Researcher: The site on bacterial small ribosomal subunit protein bS20 is a helical surface where small and nonpolar side chains lie among lysines and arginines. How does a minibinder cover the former while accommodating the positive charge?

The target is: MANHKSAIKRAKQSEARRMRNRMRKSRMKTAIRKLEEAIRNNAVDEAVERLREATSIIAKTASKGTIHRNTASRKISRLTRKVNGLKAAQSA

The starting binder is: PDYSWIYDRHLQVARVISPGASEKDLQKAAMSEAAKVLGIDVDVDDFDGMTTDEIDRFVRELLQ

Computed backbone of the complex, before any changes:
């Protein structure tokens, strides 16, 4: 037999989890956007710093269950290759 | 869950950021960043007395 107080508690916990997931996704999207802007602007030193920051945020997002690890790993690997390519172009 | 992938990605990033660093320094940086993400306490200076193979084995055992 379902209990009104138990149902309300579960609903509030589910809502809190959804809110935390949205906040984590927003932080991740912002970090990625700033990194990609630095890459487009050929700002190599900024891109390096932004890559460090974005990697930490993406990995944290996955470790909390907000996104799948395969998604996070692919995002980090792709961004890392972009920054490596930017550095290689600077040396050419 | 297996969290080794977090160390692996931070190692990939470290290689791009610090291409002239020793393998051990890259491993220390990668483990330090992975530890922050996972909320675990690891003293990466303990790696100074280990070979790079020993470090890799230790990290994978810890994060599995």
């Amino acid at each position: 037999m379902a209990n009104h107080k138990s149902a309300i508690k579960r609903a509030k916990q589910s809502e809190a989890r959804r809110m935390r997931n949205r906040m984590r996704k927003s932080r991740m999207k912002t970090a990625i956007r700033k990194l990609e802007e630095a890459i487009r602007n050929n700002a190599v030193d900024e891109a390096v710093e932004r890559l460090r920051e974005a990697t930490s945020i993406i990995a944290k997002t996955a470790s909390k269950g907000t996104i799948h690890r395969n998604t996070a790993s692919r995002k980090i690997s792709r961004l890392t290759r972009k920054v490596n390519g930017l550095k290689a172009a600077q040396s050419a | 869950p297996d969290y080794s992938w977090i160390y692996d990605r931070h190692l990939q990033v470290a290689r791009v950021i610090s291409p002239g660093a020793s393998e051990k320094d890259l491993q220390k940086a990668a483990m330090s960043e992975a530890a922050k993400v996972l909320g675990i306490d690891v003293d990466v200076d303990d790696f100074d007395g280990m070979t790079t193979d020993e470090i890799d084995r230790f990290v994978r055992e810890l994060l599995q």

Modeller: All structures and binding effects here are computed, not measured. Binder helix 1 lies along the site, with W5 and R9 near target S73, and V13, V16 and I17 farther along. Binder V37, in helix 2, meets target A59 and K60. Mutations are always in the binder, and each mutant is built on and compared with the best design so far.

Researcher: Suppose Q12→E/G39→D were present. Would the binder be predicted to bind more poorly?

Modeller: No, better, and both carry forward. Loop residue 39 goes from no steady contact to a salt bridge with target K60. In helix 1, E12 loses the glutamine's hydrogen bond to target S77 and only grazes S77 and T80. Added negative charge plausibly suits this basic surface, but neither mutation is isolated.

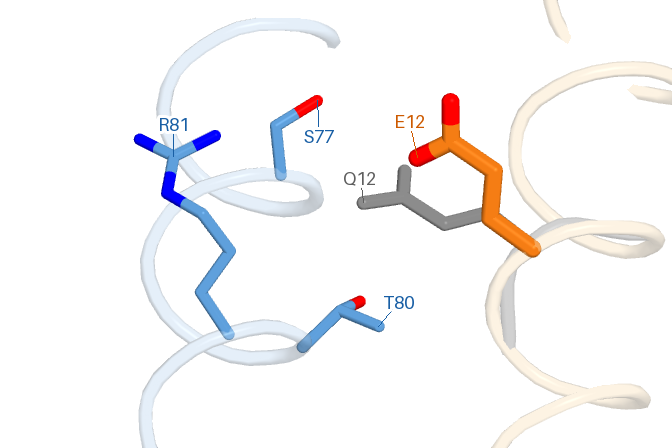
Q12→E near target S77, T80 and R81, with the old side chain gray, the new one orange and target residues blue. Here and below, any dashes link polar atoms that lie close in one sampled model; the text follows the consensus of the predictions, so the two can differ.

Researcher: How would predicted binding shift with H10→M?

Modeller: It would strengthen, so M10 stays. Both side chains rest against target T55, and flexible, nonpolar methionine may fit the threonine's methyl group better. The gain comes despite binder W5 losing contact with target A59, and binder V37 with target S56.

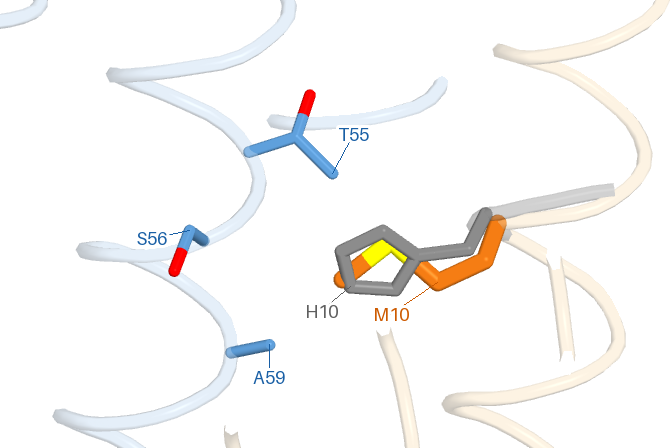
H10→M beside target T55, S56 and A59.

Researcher: What happens to computed affinity with R15→K?

Modeller: It holds about steady, and R15 remains. Neither side chain at this helix 1 position keeps contact with the target, and the charge is unchanged.

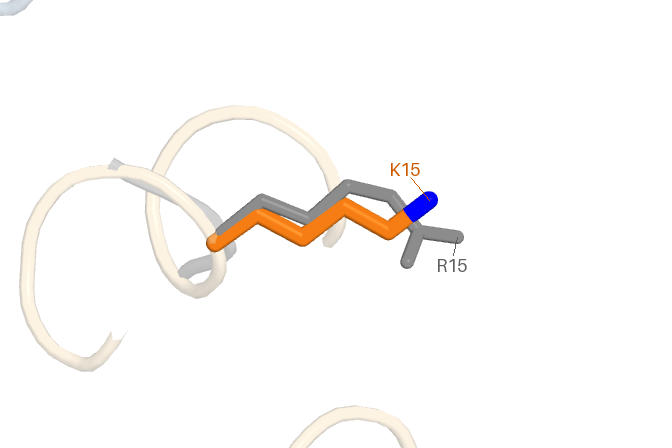
R15→K, with no target residue close enough to draw.

Researcher: Is the W5→Q/V13→A/I17→V mutant predicted to be the better binder?

Modeller: No, far worse, with no reliable binding mode. Before, W5 covers target A62, R69, A72 and S73, V13 meets L51, T55 and T80, and I17 meets V48 and R52. Each replacement removes nonpolar surface, a likely cost, though their shares are unknown.

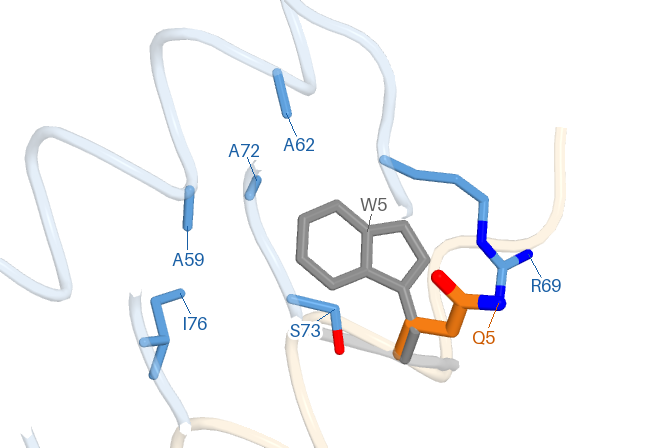
W5→Q laid onto the earlier pose, near target A62, R69, A72 and S73.

Researcher: Suppose V16→Y/I17→W were present. Would predicted binding be poorer?

Modeller: Yes, far poorer, and the binder cannot be placed confidently. V16 normally nestles against target T80, V83 and N84, and both original residues make backbone hydrogen bonds to target K87. Large rings may crowd this end of helix 1.

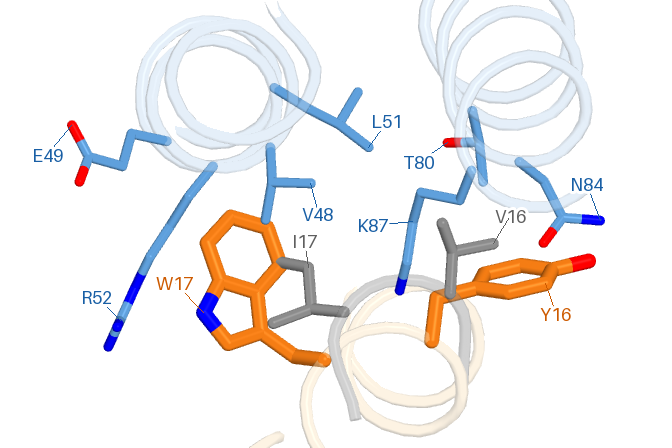
V16→Y/I17→W near target V48, R52, T80, N84 and K87.

Researcher: How would modelled binding shift if the binder took on Y7→F/A29→T/E61→R?

Modeller: It would strengthen, and all three carry forward. These positions, in helices 1, 2 and 4, have no steady target contact before or after, so contacts do not explain the gain. An effect on the binder's own fold is possible.

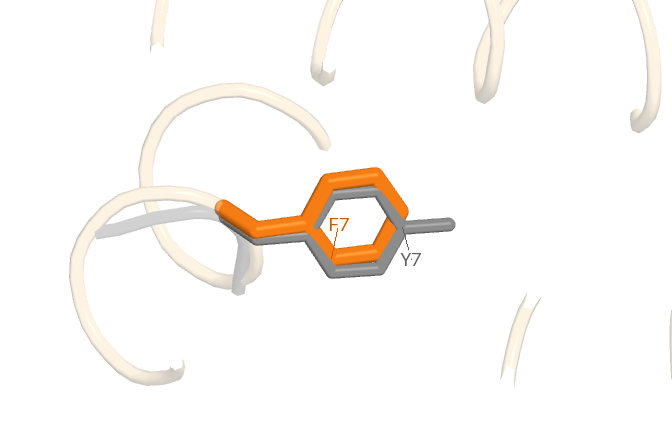
Y7→F, with no target residue near enough to show.

Researcher: What happens to predicted affinity when W5→L/I17→Y is introduced?

Modeller: It falls sharply, and the pose becomes uncertain. Leucine probably cannot span target A62, R69, A72 and S73 as tryptophan does, while tyrosine may fit poorly where I17 meets target V48 and R52. Either could be responsible.

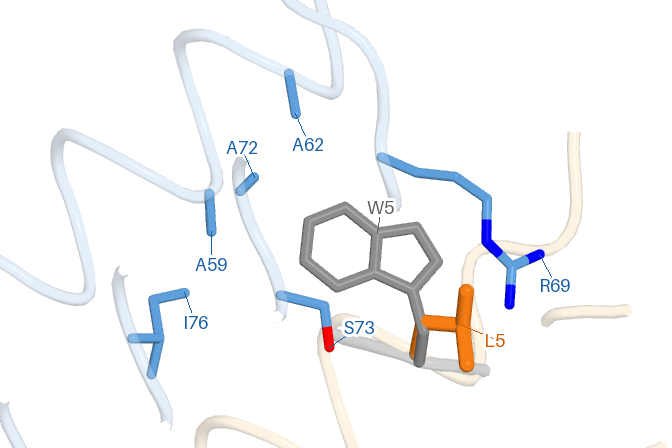
W5→L overlaid on the earlier pose, near target A62, R69, A72 and S73.

Researcher: Is Y3→F predicted to give the better binder?

Modeller: No, a far worse one. Loop residue Y3 leans on target S63, whereas F3 makes no lasting contact. Binder P1 and D2 gain polar links to target R69, and W5 trades S73 for A59, but I6 loses A59 and R9 loses its hydrogen bond to S73. The tyrosine hydroxyl seems to help seat this end of the binder.

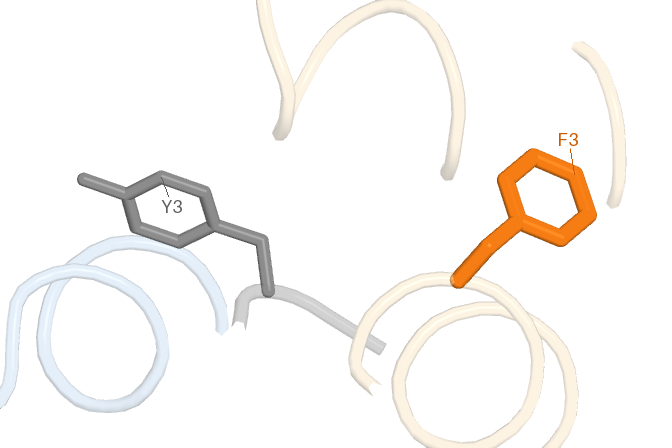
Y3→F with the old binder laid onto the new pose and no target residue in drawing range.

Researcher: Suppose D2→L/R9→M/E12→K were present. Would the prediction be poorer?

Modeller: Yes, much poorer. Loop residue L2 lies against target S63 and R69, where D2 only brushes R69. M9 keeps the arginine's contact with target S73 and I76 but loses its hydrogen bonds to S73 and S77, and K12 merely skims T80. Binder Y3, W5 and I6 also lose contacts. The missing hydrogen bonds and a lysine facing a basic target are both plausible costs.

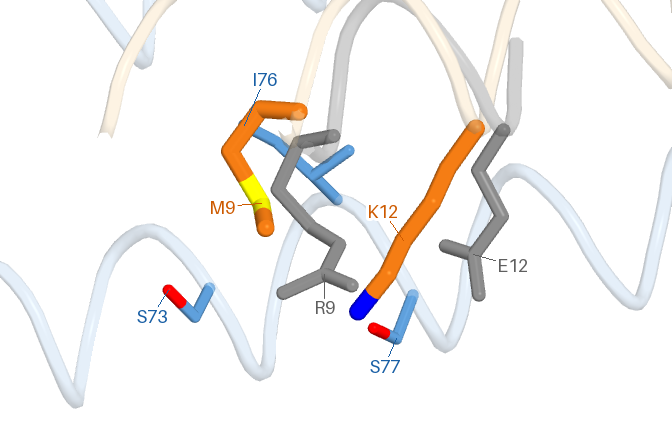
R9→M/E12→K near target S73, I76 and S77.

Researcher: How would computed binding shift with I6→H/V13→Q?

Modeller: It would weaken greatly, leaving no dependable pose. I6 originally covers target A59, and V13 sits among target L51, T55 and T80. Polar replacements probably pay to shed water there without finding good hydrogen-bond partners.

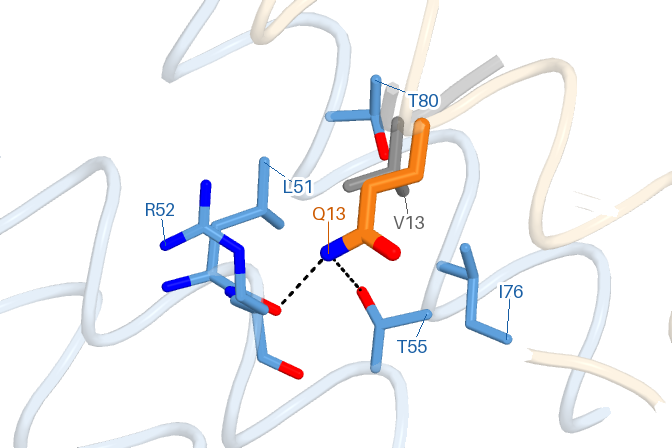
V13→Q among target L51, R52, T55, I76 and T80.

Researcher: What happens to predicted affinity with W5→R?

Modeller: It drops steeply. R5 hydrogen-bonds to target N70 and still touches S73, but gives up A62, R69 and A72. Elsewhere, binder V16 trades target T80 for L51 and V37 gains a backbone hydrogen bond to S63, while I6 loses A59 and R9 its bond to S77. This single mutation suggests that the broad ring anchors the helix, consistent with the mutants carrying glutamine or leucine here.

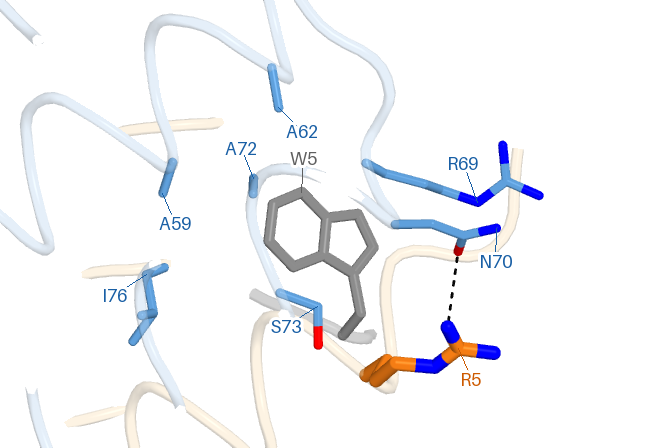
W5→R near target A62, R69, N70, A72 and S73.

Researcher: Is I6→F/V16→H/V37→Y predicted to bind better?

Modeller: No, far worse, with no trustworthy placement. Rings replace compact side chains against target A59 for I6, T80, V83 and N84 for V16, and S56, A59 and K60 for V37. Crowding is plausible at any of them.

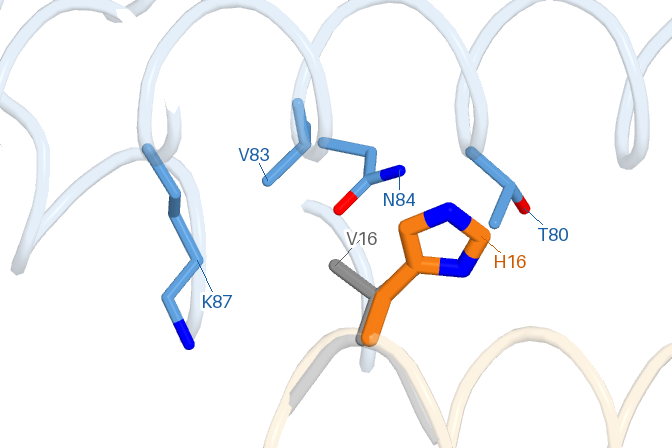
V16→H set on the earlier pose, near target T80, V83, N84 and K87.

Researcher: Suppose I17→W/K36→E/V37→H were present. Would modelled binding be poorer?

Modeller: Yes, by a wide margin, and the pose is unresolved. K36, in helix 2, only grazes target K60, so glutamate might offer an attraction. Any benefit may be swamped by rings displacing I17 from target V48 and R52, and V37 from its place against K60.

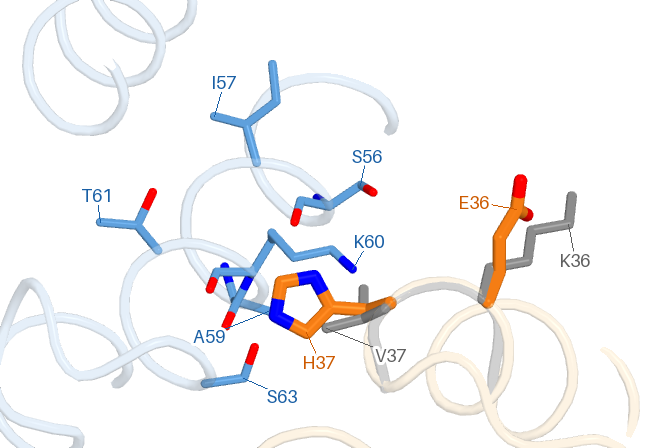
V37→H/K36→E laid onto the earlier pose, near target S56, A59, K60 and S63.

Researcher: How would predicted binding shift with I17→W/V37→Y?

Modeller: It would weaken severely, again without a credible pose. The original I17 meets target V48 and R52, while V37 sits close enough to hydrogen-bond to K60 through its backbone. Both spots may lack room for rings, although neither mutation appears alone.

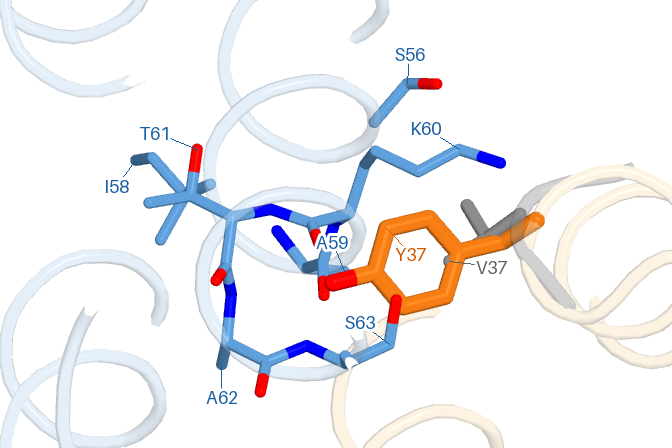
V37→Y overlaid on the earlier pose, near target S56, A59, K60 and S63.

Researcher: What happens to computed affinity with L62→F?

Modeller: It is essentially unchanged, so L62 remains. This helix 4 position makes no steady target contact with either side chain, which may be why a ring is tolerated.

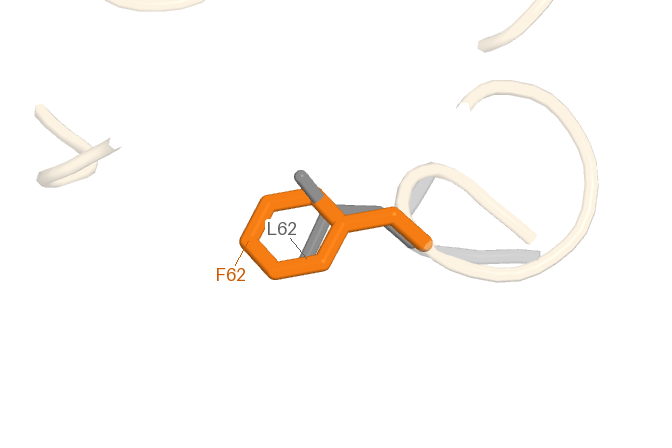
L62→F, with no target residue close enough to appear.

Researcher: Is Y3→Q/E12→R/V37→I predicted to be the better binder?

Modeller: No, far worse. Q3 loses the tyrosine's contact with target S63, and R12 loses even a light touch on S77 and T80. I37 retains A59, K60 and the backbone hydrogen bond, but not S56. Binder W5, I6 and R9 also shed contacts. The resemblance to Y3→F suggests that losing tyrosine contributes, though the charge reversal or I37 could too.

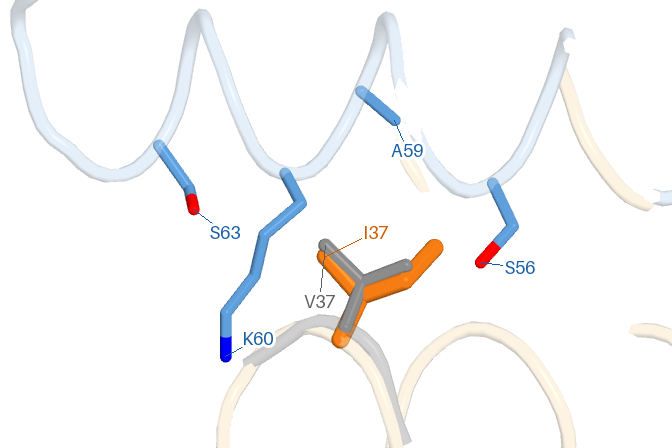
V37→I beside target S56, A59, K60 and S63.

Researcher: Which design is best overall?

Modeller: The one carrying Y7→F/H10→M/Q12→E/A29→T/G39→D/E61→R. It is predicted to bind far better than the start, with a confidently modelled interface.

Its sequence is: PDYSWIFDRMLEVARVISPGASEKDLQKTAMSEAAKVLDIDVDVDDFDGMTTDEIDRFVRRLLQ

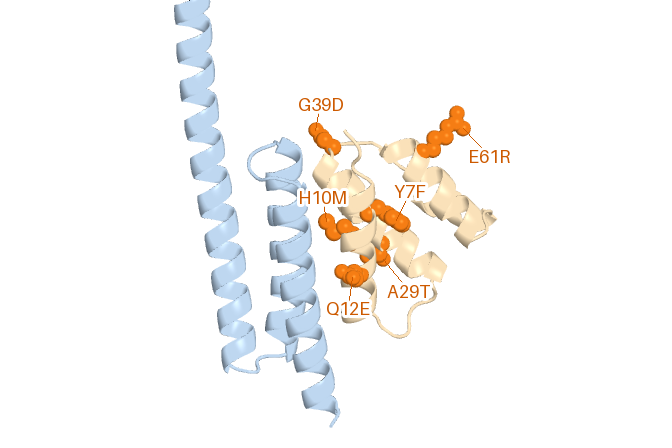
The final complex, with the target pale blue, the binder pale orange and side chains that differ from the start as orange spheres.

Researcher: What does this target want from a binder?

Modeller: The predictions favor tyrosine at binder position 3 against target S63, tryptophan at 5 across A62, R69, A72 and S73, and methionine over histidine at 10 against T55. Single mutations support those choices.

On the less direct evidence of combined mutations, they favor arginine at 9, hydrogen-bonding to target S73 and S77, and branched nonpolar side chains at binder I6, V13, V16, I17 and V37. Acidic residues at 12 and 39 accompany a predicted gain, though neither contacts the target firmly in the final model.

They argue against replacing binder Y3 or W5, making 6 and 13 polar, putting rings at 6, 16, 17 or 37, and placing positive charge at 12.